User: The target is an alkaline proteinase inhibitor/outer membrane lipoprotein Omp19 domain-containing protein from an Alphaproteobacteria bacterium, possibly just one domain of it. Where does this 87-residue minibinder sit on it?

Target: MRFGTTALLVLLGGGATLAQAPLDLDAVDPAMVADFLGDWTILNADGSKSCKVTLSREPTIGGMVIDIDPDCGKAFPVMNGVASWRLLEDWEIVLADATKKSLIHFTTPDNAYVAEPEMDGITTIVKMGSGLEN

Starting binder: QRILARHLRALFRQFENNPDMSFEELLAAAQDIVKEMLDEGSEDYDEFMEKLDELSEKLEDLEDDDEERFEAAREFFEDFAEKLEAQ

Predicted complex (target, then binder):
């Protein structure tokens, strides 16, 4: 049957992107969402560049409101294109551009928020006060 | 209005860094942002739409001068974002 062979190729090649859906904020414990709110530091690999962002629950185009320190774009030019943030169903953080496209995706293996792909040297985002920021 | 200003600044930055995005797509996206974030009929909404139409006509008049078209669009987005931030 062609379906078995085609399914293997489609699963590997992905004709339909199975990108994770935005988290349904009304369907989850609000305390879990609240743990993401507040000040975070974006860092490069060795911590030599950093900048502060503030993640808020207030809705806006593409997700929720993000406040970005004015100097972030100097450290990481891609940050000048960020307009909003959102959470995915697996609790990963996305920073989105003005047309709602994912611009930076932070995956969460073992509570480390690691950027994929790396853009402008951005490697991680860490919650301020966690002891992981520089 | 600082949130709207951020979206407009981010949109122009996206346009700067995306060679596949046309001026027509830039203006349509800006219109969509404003329609979502400002009340139709408000003073800022009407001013934005009027100035957007003026920019569109200017870009048509400059169709053979990409550098001047780009600068006209930059000035439009910067000026309107600055106005919003001053409120």

Expert: The site includes target Thr60, Ile61, Val65, Asp67 and Ile68, the stretch around Gly81 and Ala83, and the loop from Asp97 to Thr99. The binder's first helix lies across it, with the second helix alongside at target Ile61. All structures and binding effects here are predicted by computation, not measured in a laboratory.

User: What does M37F do to the starting design?

Expert: Binder Met37, in the second helix, rests against target Ile61. With phenylalanine, predicted binding is greatly reduced. The mutant cannot be placed reliably on the target, so its contacts are unknown. A rigid ring may not fit where flexible methionine does.

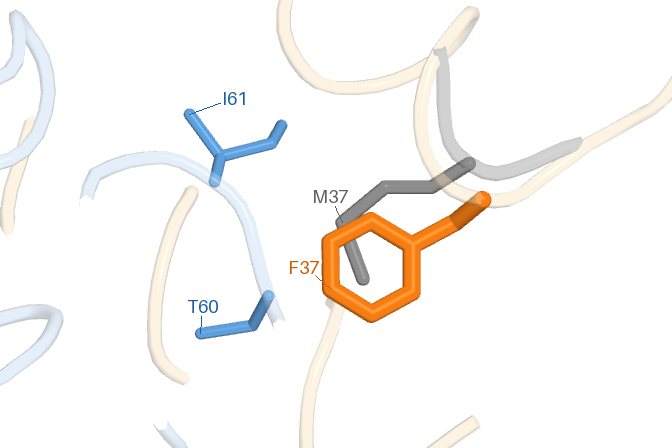
M37F overlaid on the earlier design's pose, with the old side chain gray, the new one orange, and target Thr60 and Ile61 blue. In every panel, a dashed line is a polar contact in that particular model; some don't hold up in repeat predictions, and the text doesn't count them.

User: And R6H, in the first helix?

Expert: Binder Arg6 lies against target Ile68 and Ala83. The mutant is a poorer predicted binder, so the start remains the running best. Histidine keeps Ala83 but loses Ile68, probably for lack of reach, and nearby binder residues lose touch with target Gly81.

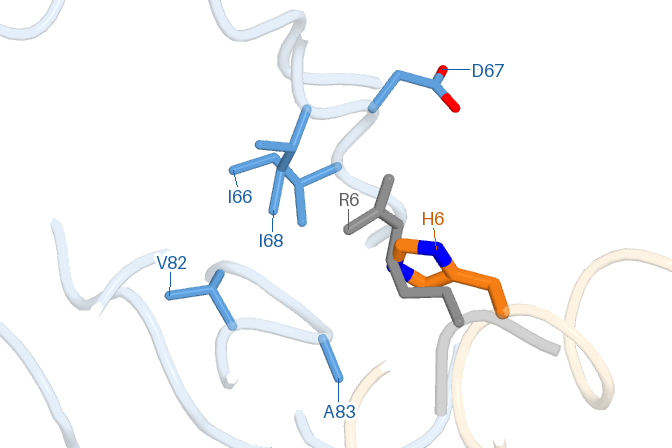
R6H with target Ile66, Asp67, Ile68, Val82 and Ala83.

User: How does F23Y fare?

Expert: Binder Phe23, in the second helix, has no lasting contact with the target. Predicted binding is improved, and F23Y joins the running best. Tyrosine makes no lasting contact either, though binder Arg6 gains a hydrogen bond to the backbone of target Val82. The effect may be indirect, but the contacts do not show how it arises.

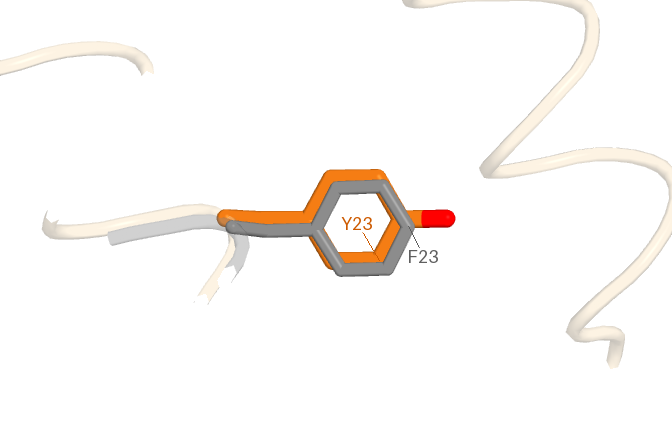
F23Y, with no target residue near enough to draw.

User: With Tyr23 in place, what about I3A?

Expert: Binder Ile3, early in the first helix, sits against Val65 on a target strand. Computed binding goes down sharply. Alanine only grazes target Thr60 and Val65, which suggests that a larger hydrophobic side chain is needed to cover this patch.

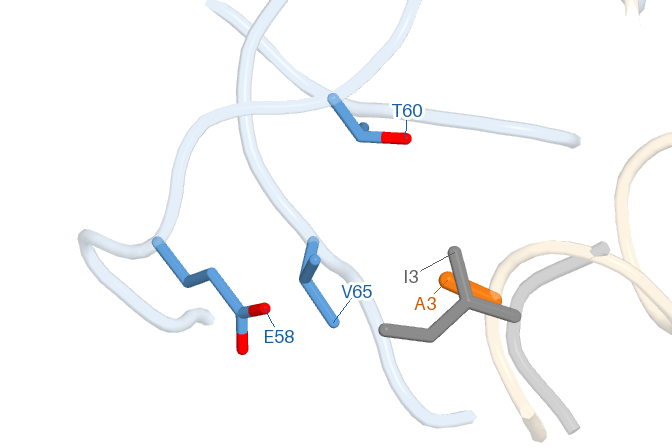
I3A with target Glu58, Thr60 and Val65.

User: What happens next door with R2P?

Expert: Binder Arg2 forms a salt bridge with target Asp67. The change is expected to hurt badly, and no dependable bound arrangement emerges. Proline removes the positive charge and constrains the backbone, and either could contribute.

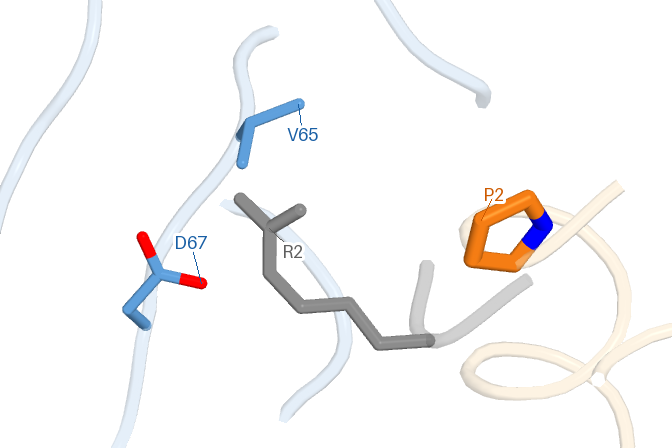
R2P with target Val65 and Asp67.

User: What about I33V?

Expert: Binder Ile33, in the second helix, leans on target Ile61. This is a much poorer predicted binder. Valine still touches Ile61, and binder His7 and Gln14 gain hydrogen bonds to the backbone of target Ala98. However, binder Arg2 loses its salt bridge, and binder Arg6 loses target Ile68 and Val82. The smaller side chain may let the helices settle differently, at the arginines' expense.

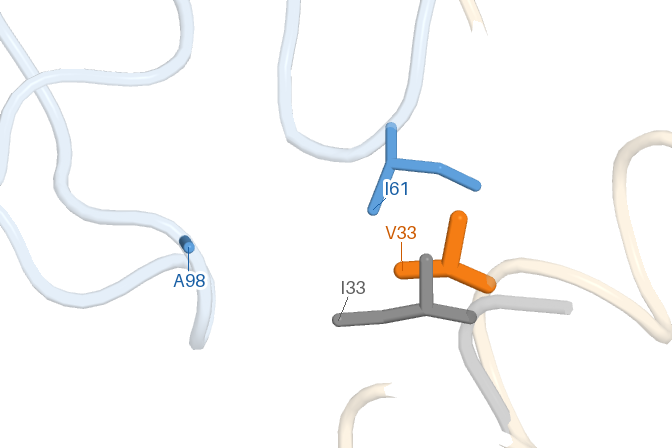
I33V with target Ile61 and Ala98.

User: And A29H, a turn earlier in that helix?

Expert: Binder Ala29 scarcely reaches target Thr99. Computed binding goes up, so the running best now carries F23Y and A29H. Histidine settles against Thr99, its ring probably filling a gap beside the target loop that a methyl group leaves open.

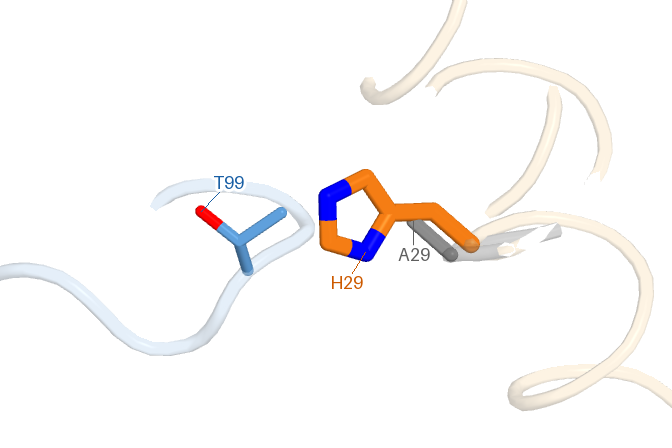
A29H with target Thr99.

User: What does D66E do?

Expert: Binder Asp66, in the fourth helix, makes no consistent target contact. Predicted binding is essentially unchanged, and the change is not kept. Glutamate does not engage the target either, and keeping the same charge outside the interface presumably disturbs little.

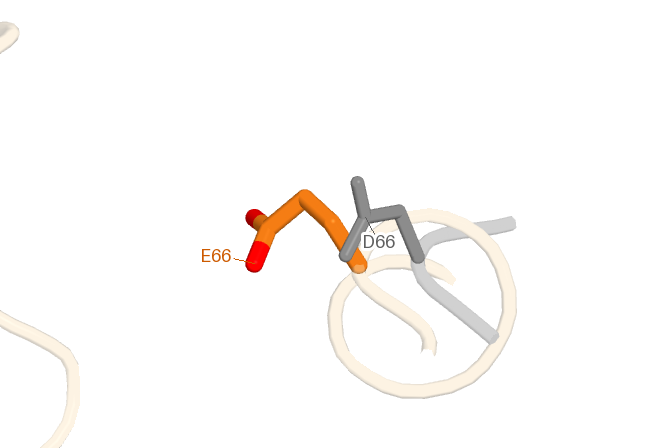
D66E, with no target residue near enough to draw.

User: How about E36F?

Expert: Binder Glu36, in the second helix, touches target Ile61. Predicted binding is reduced. Phenylalanine keeps Ile61 and adds target Thr60, so the contacts alone do not explain the loss. A charged side chain may suit this spot better if it is partly exposed to water.

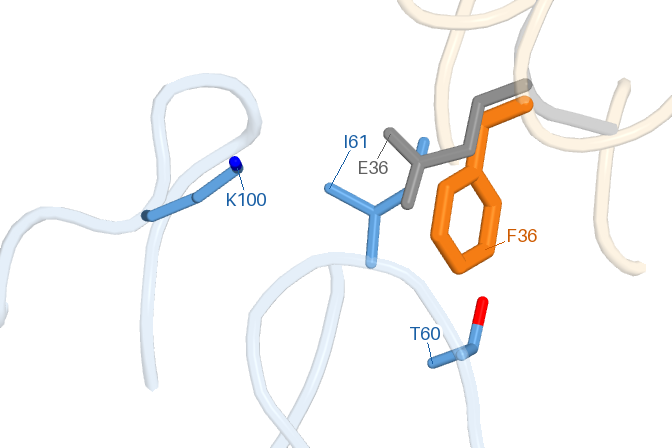
E36F with target Thr60, Ile61 and Lys100.

User: Back in the first helix, what does A10V do?

Expert: Binder Ala10 nestles against target Gly81 and Ala83. Computed binding goes down steeply. Valine touches target Gly81, Val82 and Ala98, but not Ala83. New polar contacts appear, including a salt bridge from binder Glu36 to target Lys100, while binder Leu11 loses target Ala98 and binder Gln14 loses its hydrogen bond to target Thr99. The branched side chain probably crowds a close fit and displaces its neighbours.

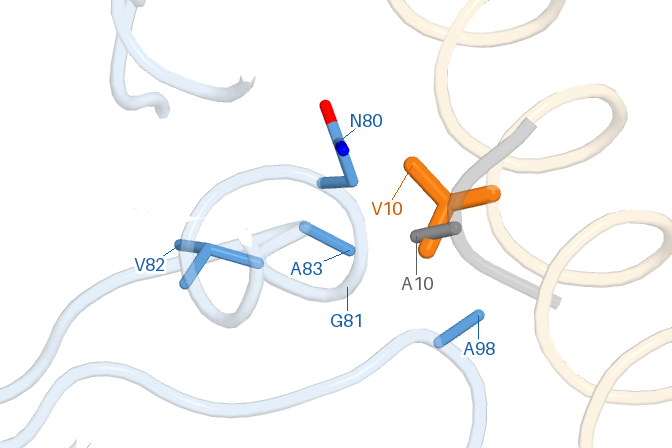
A10V with target Asn80, Gly81, Val82, Ala83 and Ala98.

User: What about R6V?

Expert: In the running best, binder Arg6 touches target Ile68 and Ala83 and hydrogen-bonds to the backbone of target Val82. Valine makes a far poorer predicted binder, whose placement on the target is uncertain. As with histidine, the likely problem is the loss of arginine's long reach and hydrogen-bonding tip.

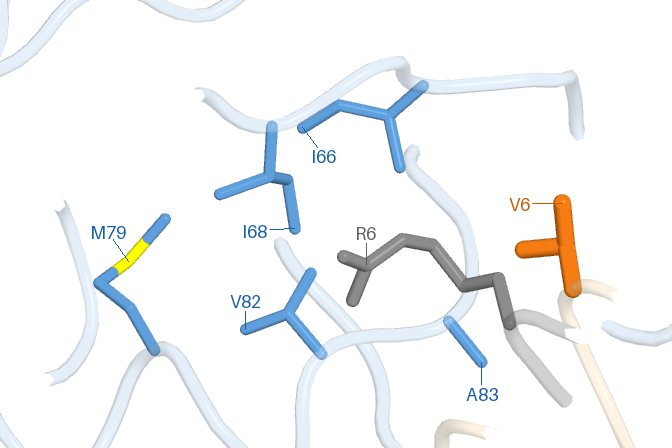
R6V with target Ile66, Ile68, Met79, Val82 and Ala83.

User: And R2H?

Expert: Binder Arg2 pairs with target Asp67. Predicted binding is greatly reduced. Histidine, shorter and mostly uncharged, holds no stable contact with the target. Together with the proline mutant, this points to the salt bridge as what matters here.

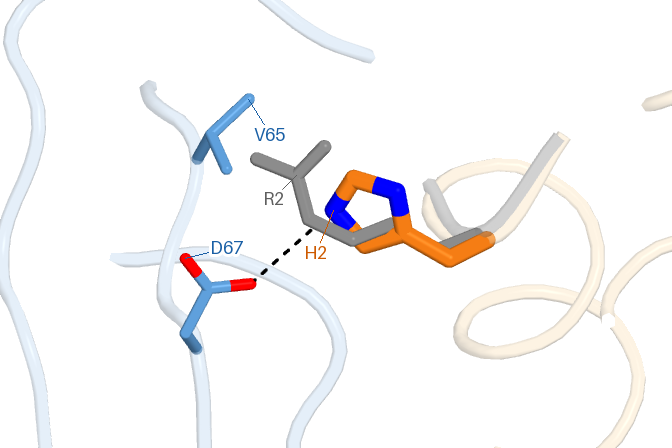
R2H with target Val65 and Asp67.

User: How does Q14T fare?

Expert: Binder Gln14, in the first helix, lies against target Asp97 and Thr99 and hydrogen-bonds to both. Computed binding stays about level, and the running best keeps glutamine. Threonine only brushes target Gly81, Asp97, Ala98 and Thr99. Glutamine's hydrogen bonds may bring little net gain because water can satisfy the same groups.

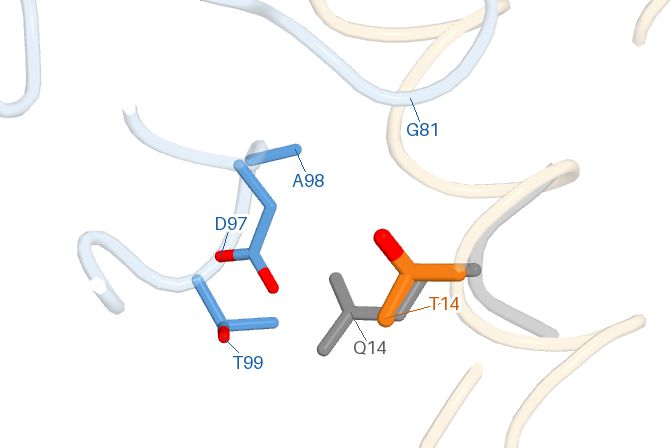
Q14T with target Gly81, Asp97, Ala98 and Thr99.

User: What does R9E do?

Expert: Binder Arg9, also in the first helix, makes only glancing contact with target Asn80. The change is expected to hurt considerably. Glutamate meets Asn80 just as lightly, so the contacts offer no explanation. Reversing the charge might disfavour an approach to a site containing acidic residues.

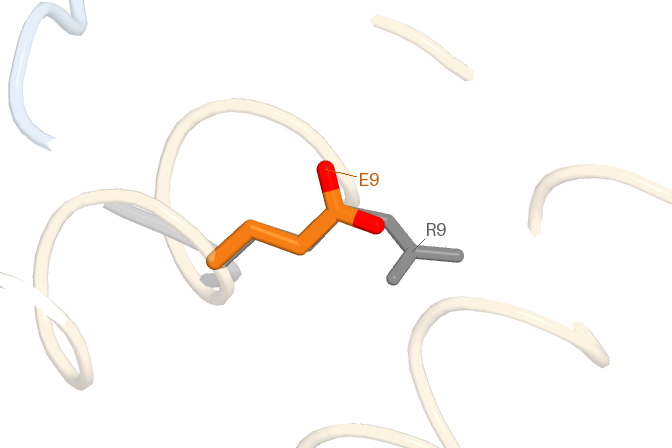
R9E, with no target residue near enough to draw.

User: And R13Y, a turn further along?

Expert: Binder Arg13 rests on target Asn80 and Gly81. The mutant is a better predicted binder, and R13Y joins F23Y and A29H in the running best. Tyrosine keeps those contacts, extends onto target Pro77 and Val78, and hydrogen-bonds to the Pro77 backbone. Its ring probably suits the nonpolar side chains of this helical stretch while its hydroxyl finds a polar partner.

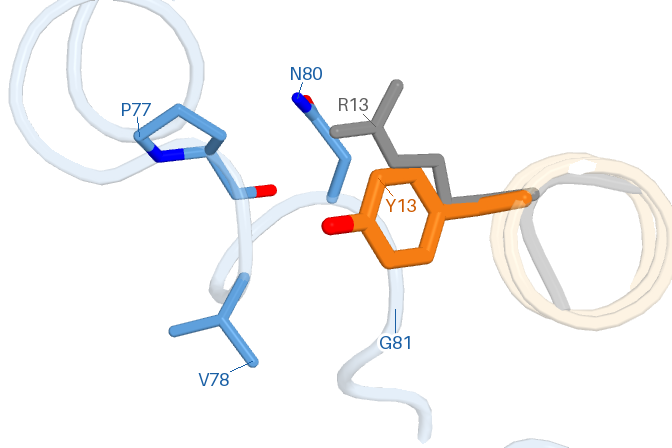
R13Y with target Pro77, Val78, Asn80 and Gly81.

User: On that background, what about A10G?

Expert: Binder Ala10 still sits against target Gly81 and Ala83. Computed binding goes down. Glycine only skims target Asn80, Gly81 and Ala98, and binder His7 loses its hydrogen bond to target Thr60. Removing the methyl group likely leaves a gap and may loosen the helix.

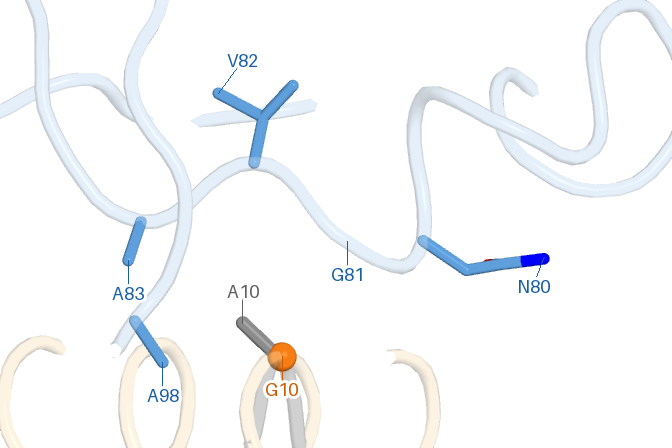
A10G with target Asn80, Gly81, Val82, Ala83 and Ala98.

User: And A10D?

Expert: This puts a carboxylate where binder Ala10 meets target Gly81 and Ala83. Predicted binding is sharply reduced. The binder shifts, and aspartate keeps only Ala83. Binder Arg6 leaves target Ile68 and replaces binder Arg2 as the partner of target Asp67, while binder Tyr13 no longer lies against target Pro77. A larger, charged group is probably hard to bury in so tight a space.

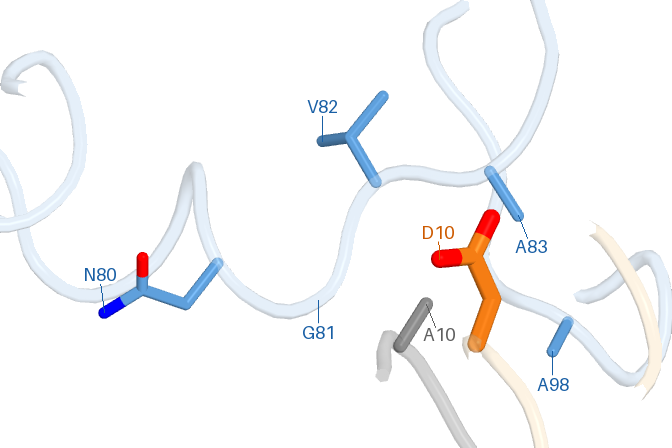
A10D with target Asn80, Gly81, Val82, Ala83 and Ala98.

User: Which design is best overall?

Expert: The one carrying F23Y, A29H and R13Y. It is a far better predicted binder than the start, and its interface is modelled with confidence.

Final binder: QRILARHLRALFYQFENNPDMSYEELLAHAQDIVKEMLDEGSEDYDEFMEKLDELSEKLEDLEDDDEERFEAAREFFEDFAEKLEAQ

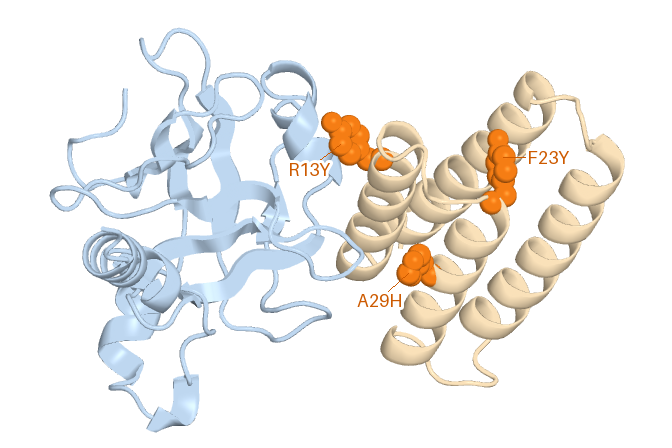
The whole final complex, with the target pale blue, the binder pale orange, and side chains that differ from the start as orange spheres.

User: What does this target want from a binder?

Expert: The predictions favour a first helix with Arg2 pairing with target Asp67, a sizeable hydrophobic residue like Ile3 on target Val65, and the long Arg6 reaching target Ile68 and Ala83. At binder position 10, alanine is preferred to smaller, branched or acidic replacements. Tyrosine suits position 13, where it covers target Pro77 and Val78, and arginine is strongly favoured over glutamate at position 9. Position 14 tolerates threonine. Binder His7 and Leu11 also contact the target, but no mutant tests them.

In the second helix, the predictions favour Ile33, Glu36 and Met37 around target Ile61, histidine at position 29 against target Thr99, and tyrosine at position 23, apparently for an indirect reason.

Shortening binder residues 2, 3, 6 or 33, making position 9 or 10 acidic, or putting phenylalanine at 36 or 37 is expected to hurt. The modelled gains at the interface come from keeping the close central fit while reaching neighbouring target surface.